# Designing a minibinder for a winged helix-turn-helix regulator

The surface this binder covers is mostly helical, with a patch of leucine and phenylalanine side chains bordered by polar and charged ones. It belongs to a winged helix-turn-helix transcriptional regulator from a Nitrospirota bacterium.

Target: MARVEEIQTMNTARQNEDLKGVCKETAKLFKILSNSVRLEILCHILSRKEICVKNLTEFLGRRQANVSQHLAILRNTGIIDFTRRENYVCYFLKDKKLVKLLMEFKSTIGKSRMIDFCREDGRGILVEQKFKLITAK

Starting binder, 71 residues with three helices: SAREEFRSEADREFTAEFARAMIRYVASLGGREALLELFREMDPEELRRRAVRSMDEEERRSFDELWDELQ

Structure prediction before any mutation:
């Protein structure tokens, strides 16, 4: 009886501390990603482990200056970083704690009506598919 | 243009879907207690406003019921 209560108490305390940590990281992620462009950027980086700016701007269909502005915001917060490869700059996820959280959100978002966003192959540009669906009506 | 207007609406809908997904994820971790912890880090009215934006009527009603219980 006392042994079971002690184990349950330890598990509850550990779970409570884990919950506080997850909630802090979730709030941080939401505040940064409450912009669809930044969320889209992270989804593409997550899907590909690493992505160079040229390819990222092609996938997003946005001007490089606009994408670079959002990349700077994400980098300044410590979520992503870059490396140089010959003539281009490639970004990767730096904050390993957020990788796990992004994978959970990617799974949940993939179940929504905004399908194909953050697909594992990184080819689903949700805006184009949604535009076709709306105009077909 | 119609494409620009569609993209702007899709961006808003996407942000709302992400907010909803984050709330569902946090609730799945520990229900009411988890959501209260999230609200200590974020403005709950702003979070609610974003989360319900693209919900259908049934989803919105269910979310509002949960939200009222947490207040």
């Amino acid at each position: 009886m006392a042994r079971v209560e002690e184990i349950q108490t330890m598990n509850t305390a550990r779970q409570n501390e884990d919950l506080k940590g997850v909630c802090k990281e979730t709030a941080k992620l939401f505040k940064i990603l409450s912009n669809s462009v930044r969320l889209e950027i992270l989804c593409h980086i997550l899907s590909r482990k690493e992505i160079c700016v040229k390819n990222l701007t092609e996938f997003l269909g946005r001007r490089q200056a606009n994408v670079s502005q959002h990349l700077a915001i994400l980098r300044n917060t410590g979520i992503i970083d870059f490396t140089r490869r010959e003539n281009y700059v490639c970004y990767f996820l730096k904050d390993k704690k957020l990788v796990k959280l992004l994978m959970e959100f990617k799974s949940t978002i993939g179940k929504s009506r905004m399908i194909d966003f953050c697909r594992e192959d990184g080819r689903g540009i949700l805006v184009e598919q949604k535009f076709k669906l709306i105009t077909a009506k | 243009s119609a494409r620009e207007e569609f993209r702007s609406e899709a961006d808003r809908e996407f942000t709302a879907e992400f907010a909803r997904a984050m709330i569902r994820y946090v609730a799945s971790l520990g229900g009411r207690e988890a959501l209260l912890e999230l609200f200590r880090e974020m403005d709950p009215e702003e979070l609610r406003r974003r989360a319900v934006r693209s919900m259908d009527e049934e989803e919105r009603r269910s979310f509002d019921e949960l939200w009222d219980e947490l207040q």

Every structure and every change in binding described here is computed, not measured. Each mutant is made from, and compared with, the current lead, initially the starting binder. Substitutions are always in the binder, and the residues they touch are the target's.

## Arg7→Tyr/Leu29→Phe

Q: In helix 1, Arg7 lies near the target's like-charged Arg62, and Leu29 touches Val22. What happens when both become aromatic?

A: The mutant comes out behind in the prediction, with no reliable placement on the target. Any relief of charge repulsion seems outweighed, though either substitution could be responsible.

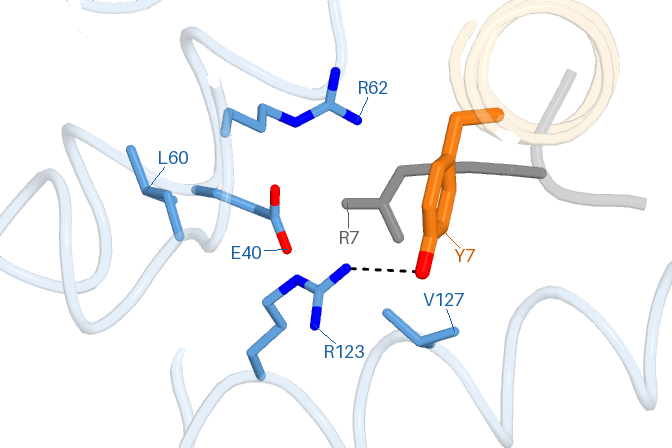
Arg7→Tyr, with the old side chain gray, the new one orange, and target residues including Glu40 and Arg62 blue. In every panel, a dashed line is a polar contact in that particular model; the text counts only contacts that most of the models share.

## Glu17→Asp/Tyr25→Glu

Q: Along helix 1, Glu17 meets Ser112 and Met114, while Tyr25 rests against Leu101, Glu104 and Phe105. How do aspartate and glutamate fare?

A: They are expected to reduce affinity. The binder's position is uncertain, but replacing a ring with an acid beside Glu104 may sacrifice packing and add repulsion.

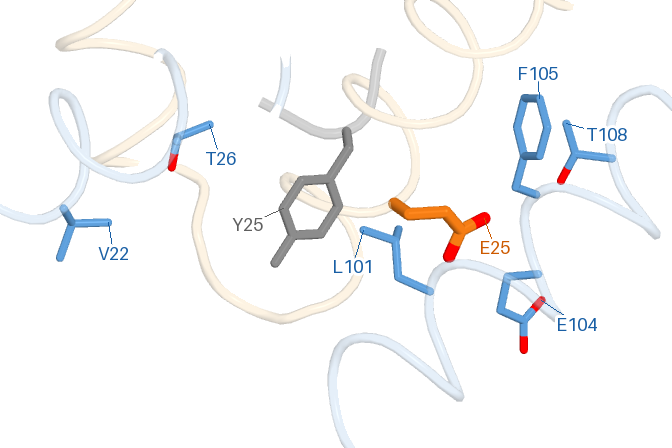
Tyr25→Glu with target Leu101, Glu104 and Phe105.

## Leu38→Ala

Q: Leu38 in helix 2 contacts Ala27. What does trimming it to alanine do?

A: Trimming is predicted to diminish binding, and no dependable arrangement emerges. Leucine probably fills space that a methyl group cannot.

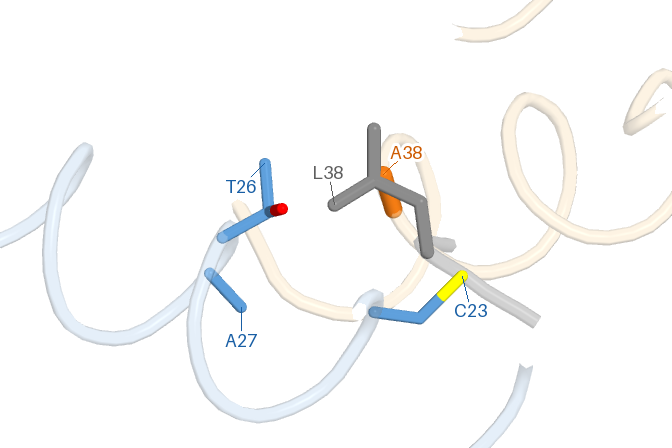
Leu38→Ala, overlaid on the earlier pose, with target Cys23, Thr26 and Ala27.

## Phe6→Lys/Phe18→His

Q: In helix 1, Phe6 touches Val127, Lys130, Phe131 and Ile134, while Phe18 sits among Leu29, Phe30, Leu33, Leu39, Phe105 and Ile109. What if both turn polar?

A: The pair is expected to hurt. No clear binding mode appears. Histidine plausibly suits the oily pocket poorly, although its effect cannot be separated from lysine's.

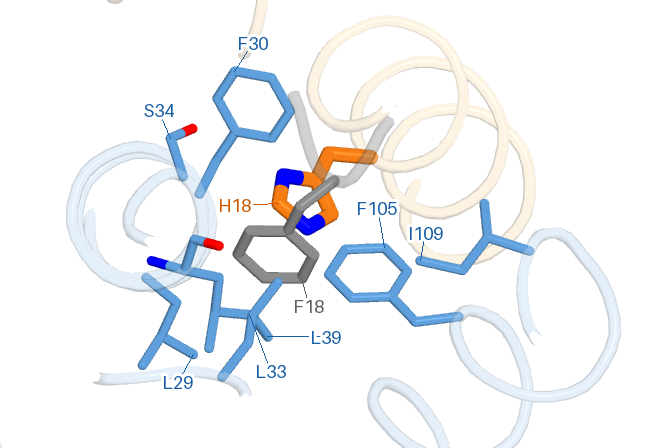
Phe18→His with target Phe30, Leu33, Leu39 and Phe105.

## Ala34→Leu/Glu41→Lys

Q: On helix 2, Ala34 meets Leu19 and Glu41 meets Lys24. What follows from enlarging one and reversing the other's charge?

A: In the prediction, this mutant falls behind and cannot be placed with confidence. Crowding at Leu19 and repulsion from Lys24 are both possible causes.

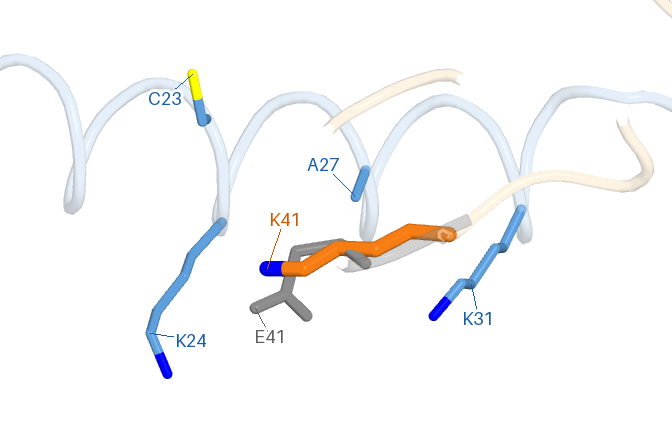
Glu41→Lys, overlaid on the earlier pose, with target Lys24 and Lys31.

## Phe14→Met

Q: Phe14 in helix 1 lies against Ser36, Leu39 and Phe117. How does methionine compare?

A: Methionine is predicted to boost binding greatly. It keeps those partners and adds Glu40, Phe105 and Ile115, while binder Ala21 also reaches Phe105. A flexible hydrophobic chain probably fits this pocket better than a rigid ring. This mutant becomes the current lead.

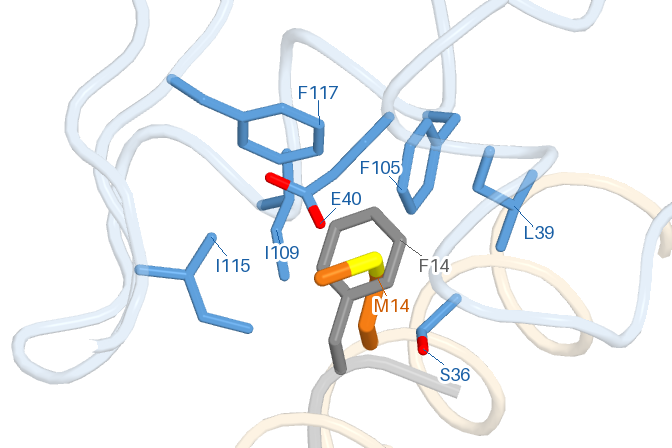
Phe14→Met with target Leu39, Phe105, Ile115 and Phe117.

## Phe6→Glu

Q: Phe6 now touches Met114, Val127, Lys130, Phe131 and Ile134. What does an acid do here?

A: Predicted binding is essentially unchanged, so the substitution is not kept. Glu6 only grazes Ile134, suggesting that the ring's contacts contribute little overall.

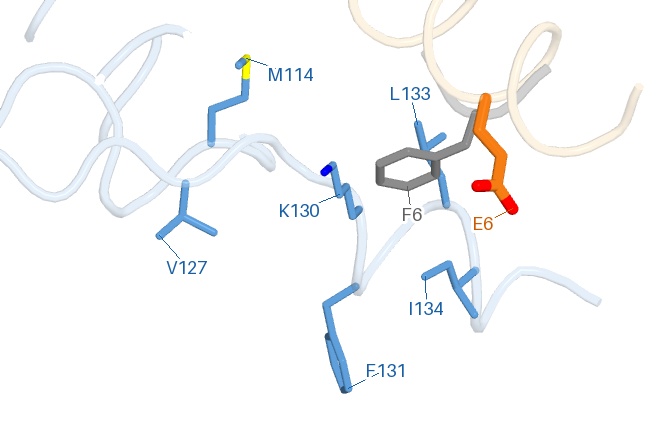
Phe6→Glu with target Met114, Phe131 and Ile134.

## Ala21→Leu/Leu47→Ile

Q: Ala21 in helix 1 contacts Glu104 and Phe105, and Leu47 in helix 3 contacts Phe30. What comes of enlarging the first and reshaping the second?

A: The prediction is about level, and the current lead stays. Both positions keep their partners. Gains elsewhere, such as binder Leu38 against Ala27, may offset losses, such as binder Tyr25 against Leu101.

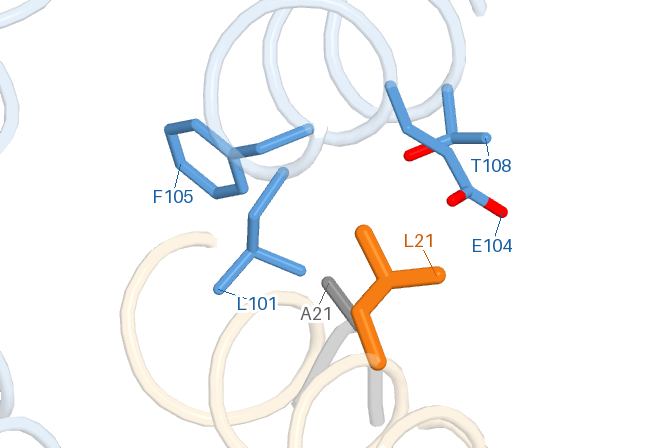
Ala21→Leu with target Glu104 and Phe105.

## Met14→Glu

Q: Met14 lies among Ser36, Leu39, Glu40, Phe105, Ile115 and Phe117. How does glutamate, of similar length, perform?

A: Affinity is expected to drop sharply, and the model finds no trustworthy pose. Burying a negative charge in a largely hydrophobic pocket beside Glu40 is the likely cost.

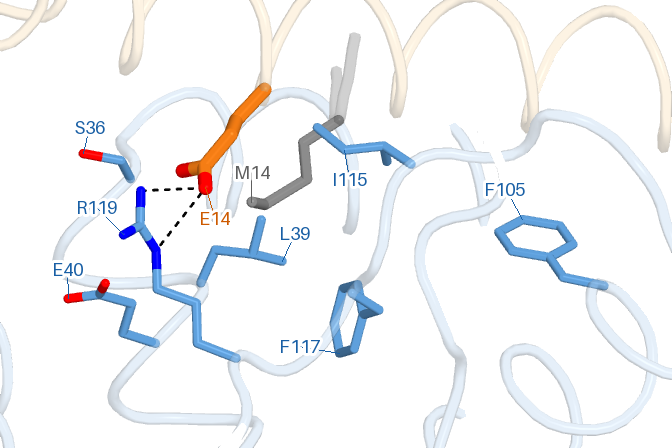
Met14→Glu with target Leu39, Glu40 and Phe117.

## Phe6→Asp/Phe18→Leu

Q: Phe6 covers the patch around Phe131, and Phe18 now touches Phe30, Leu33, Leu39, Leu101 and Phe105. What if aspartate and leucine replace them?

A: This mutant comes out behind in the prediction. The binder shifts: Asp6 has no lasting partner, Leu18 meets Phe30, Leu33 and Met114, and binder Met14 loses Ser36 and Ile115. Since position 6 tolerates glutamate, losing the Phe18 ring is the likelier, though unproven, cause.

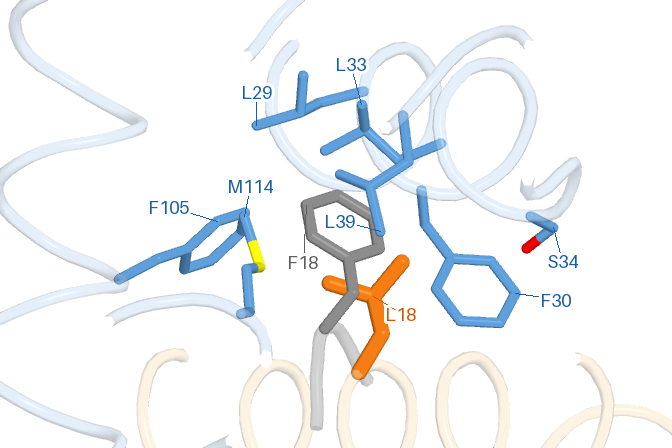
Phe18→Leu with target Phe30, Leu33 and Met114.

## Phe6→Glu/Glu17→Ala

Q: Phe6 still lies by Phe131, while Glu17 now touches Phe105, Thr108 and Ile109 and hydrogen-bonds to Thr108. What do glutamate and alanine do together?

A: They are expected to enhance affinity, and both enter the current lead. Glu6 just brushes Met114, Ala17 keeps the packing partners, and binder Arg20 now hydrogen-bonds to Thr108, though binder Met14 loses Glu40. Because Phe6→Glu alone is neutral, Ala17 probably brings the gain, being small, helix-favoring and uncharged beside hydrophobic neighbors.

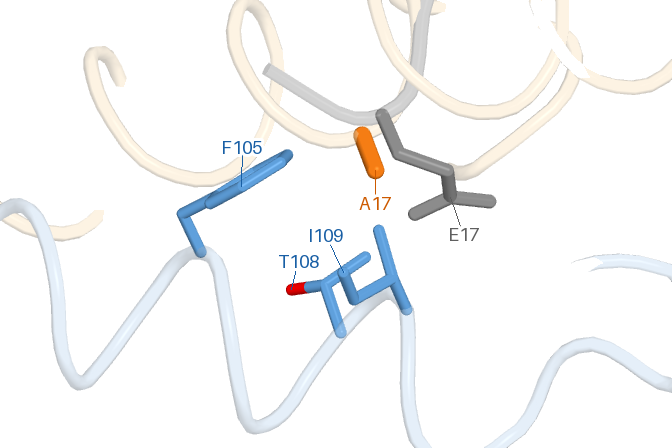
Glu17→Ala with target Phe105, Thr108 and Ile109.

## Val26→Leu

Q: Val26 in helix 1 rests on the target's Thr26. What does a longer side chain do?

A: Leucine is expected to hurt. It keeps Thr26 and adds Cys23, so the contacts do not explain the result.

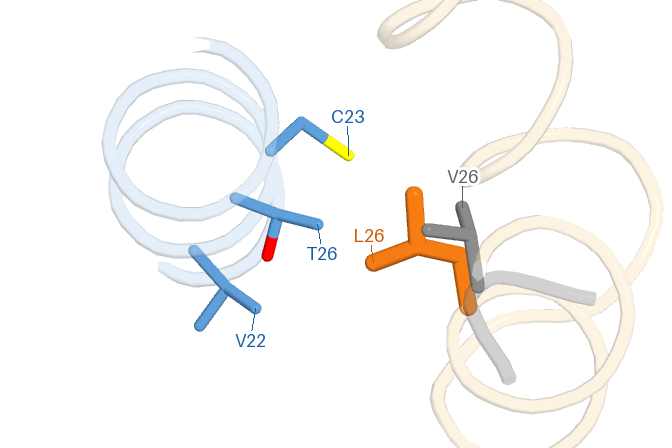
Val26→Leu with target Val22, Cys23 and Thr26.

## Glu41→Ile

Q: Glu41 in helix 2 touches Cys23 and Lys24. What happens when it turns hydrophobic?

A: The prediction hardly moves, and the current lead stands. Ile41 touches the same residues, so the negative charge appears dispensable.

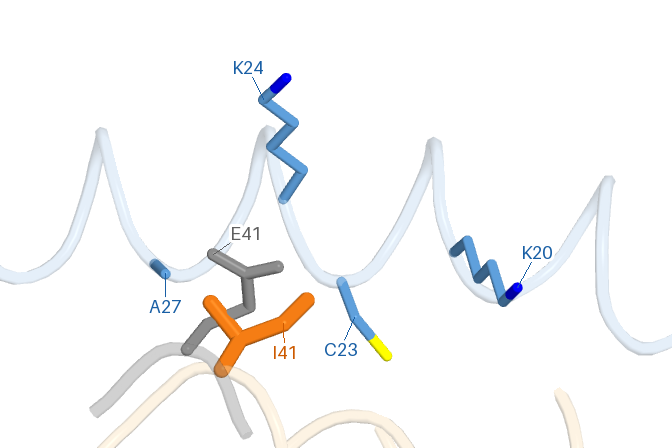
Glu41→Ile with target Cys23 and Lys24.

## Leu29→Thr/Glu41→Asp

Q: Leu29 contacts Val22, and Glu41 contacts Cys23 and Lys24. How do shorter, polar replacements fare?

A: They are predicted to diminish binding severely, leaving the pose uncertain. Both offer less carbon for packing, which may loosen this end of the interface, but their separate effects are unknown.

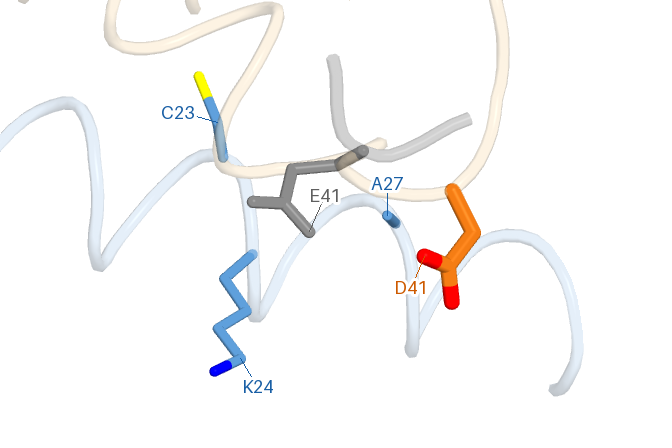
Glu41→Asp, overlaid on the earlier pose, with target Cys23, Lys24 and Ala27.

## Met22→Leu

Q: Met22 in helix 1 sits against Thr26 and Phe30. What does leucine change?

A: It is expected to help, and it joins the current lead. Leu22 keeps both partners, while binder Leu38 gains Thr26 and binder Glu46 gains Phe30. The less flexible side chain may settle the neighboring helices against the target.

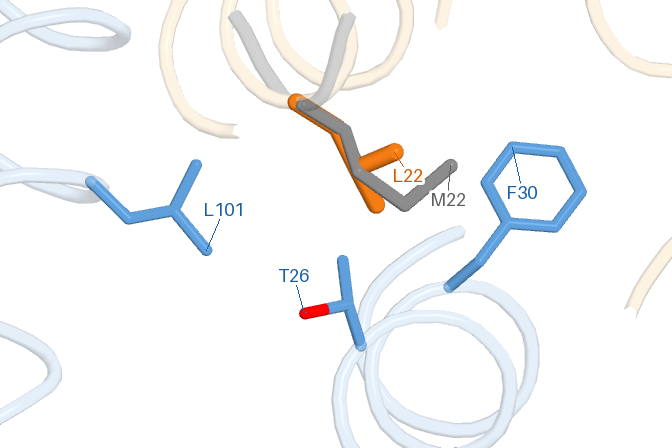
Met22→Leu with target Thr26, Phe30 and Leu101.

## Glu13→Thr/Ser54→Phe

Q: Glu13 in helix 1 hydrogen-bonds to Ser112 and touches Ile115, while Ser54 in helix 3 skims Thr108. What do threonine and phenylalanine do?

A: Expected affinity stays about the same, and neither is kept. Thr13 retains Ile115 without the hydrogen bond, and Phe54 leans on Thr108. Binder Leu38 and Glu46 lose contacts, so gains and losses may cancel.

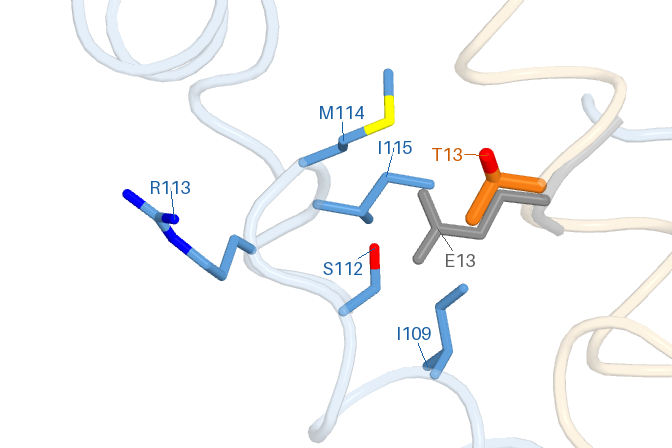
Glu13→Thr with target Ser112 and Ile115.

## Ala21→Val

Q: Ala21 faces Glu104 and Phe105 from helix 1. How does valine fare?

A: It comes out far behind in the prediction. Val21 adds Leu101, but binder Ala17 loses Thr108 and Ile109, and binder Arg20 loses its hydrogen bond to Thr108. Leucine is tolerated here alongside Leu47→Ile, so valine's branching next to the backbone is a likelier problem than size.

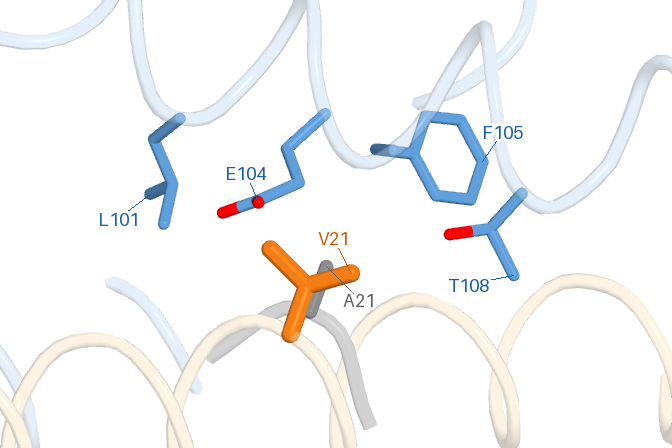
Ala21→Val with target Leu101, Glu104, Phe105 and Thr108.

## What this target wants

The best design carries Phe6→Glu/Phe14→Met/Glu17→Ala/Met22→Leu. It comes out far ahead of the start in the prediction, with a confidently modelled interface.

Final binder: SAREEERSEADREMTAAFARALIRYVASLGGREALLELFREMDPEELRRRAVRSMDEEERRSFDELWDELQ

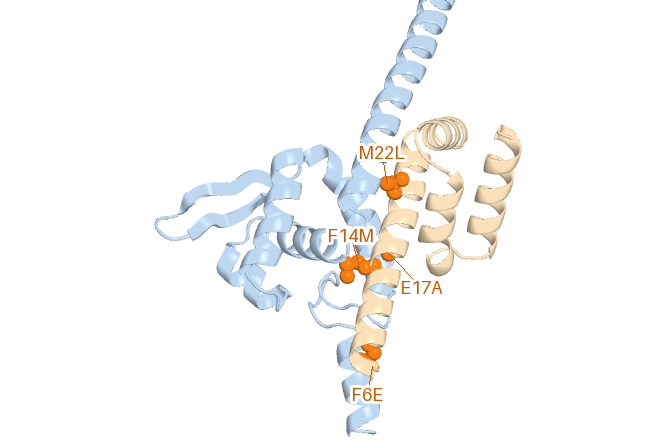
The final complex, with the target pale blue, the binder pale orange, and side chains that differ from the start as orange spheres.

The predictions favor a hydrophobic face on binder helix 1. They prefer flexible methionine at 14, reaching target Leu39, Phe105, Ile115 and Phe117, and leucine at 22, against target Thr26 and Phe30. Paired substitutions point to alanine at 17 and phenylalanine at 18. Alanine suits 21, valine suits 26, and leucine at 38 supports the interface from helix 2.

At the modelled rim, binder Asp11, Glu13, Arg20 and Ser28 hydrogen-bond to target Ser36, Ser112, Thr108 and Lys100, respectively, and binder Arg24 forms a salt bridge with target Glu104. Binder position 6 tolerates glutamate, and 41 tolerates isoleucine.

The predictions disfavor an acid at 14, valine at 21, leucine at 26 and alanine at 38. Less certainly, because the substitutions come in pairs, they also disfavor replacing binder Phe18, Tyr25 or Leu29, or placing lysine or aspartate at 41.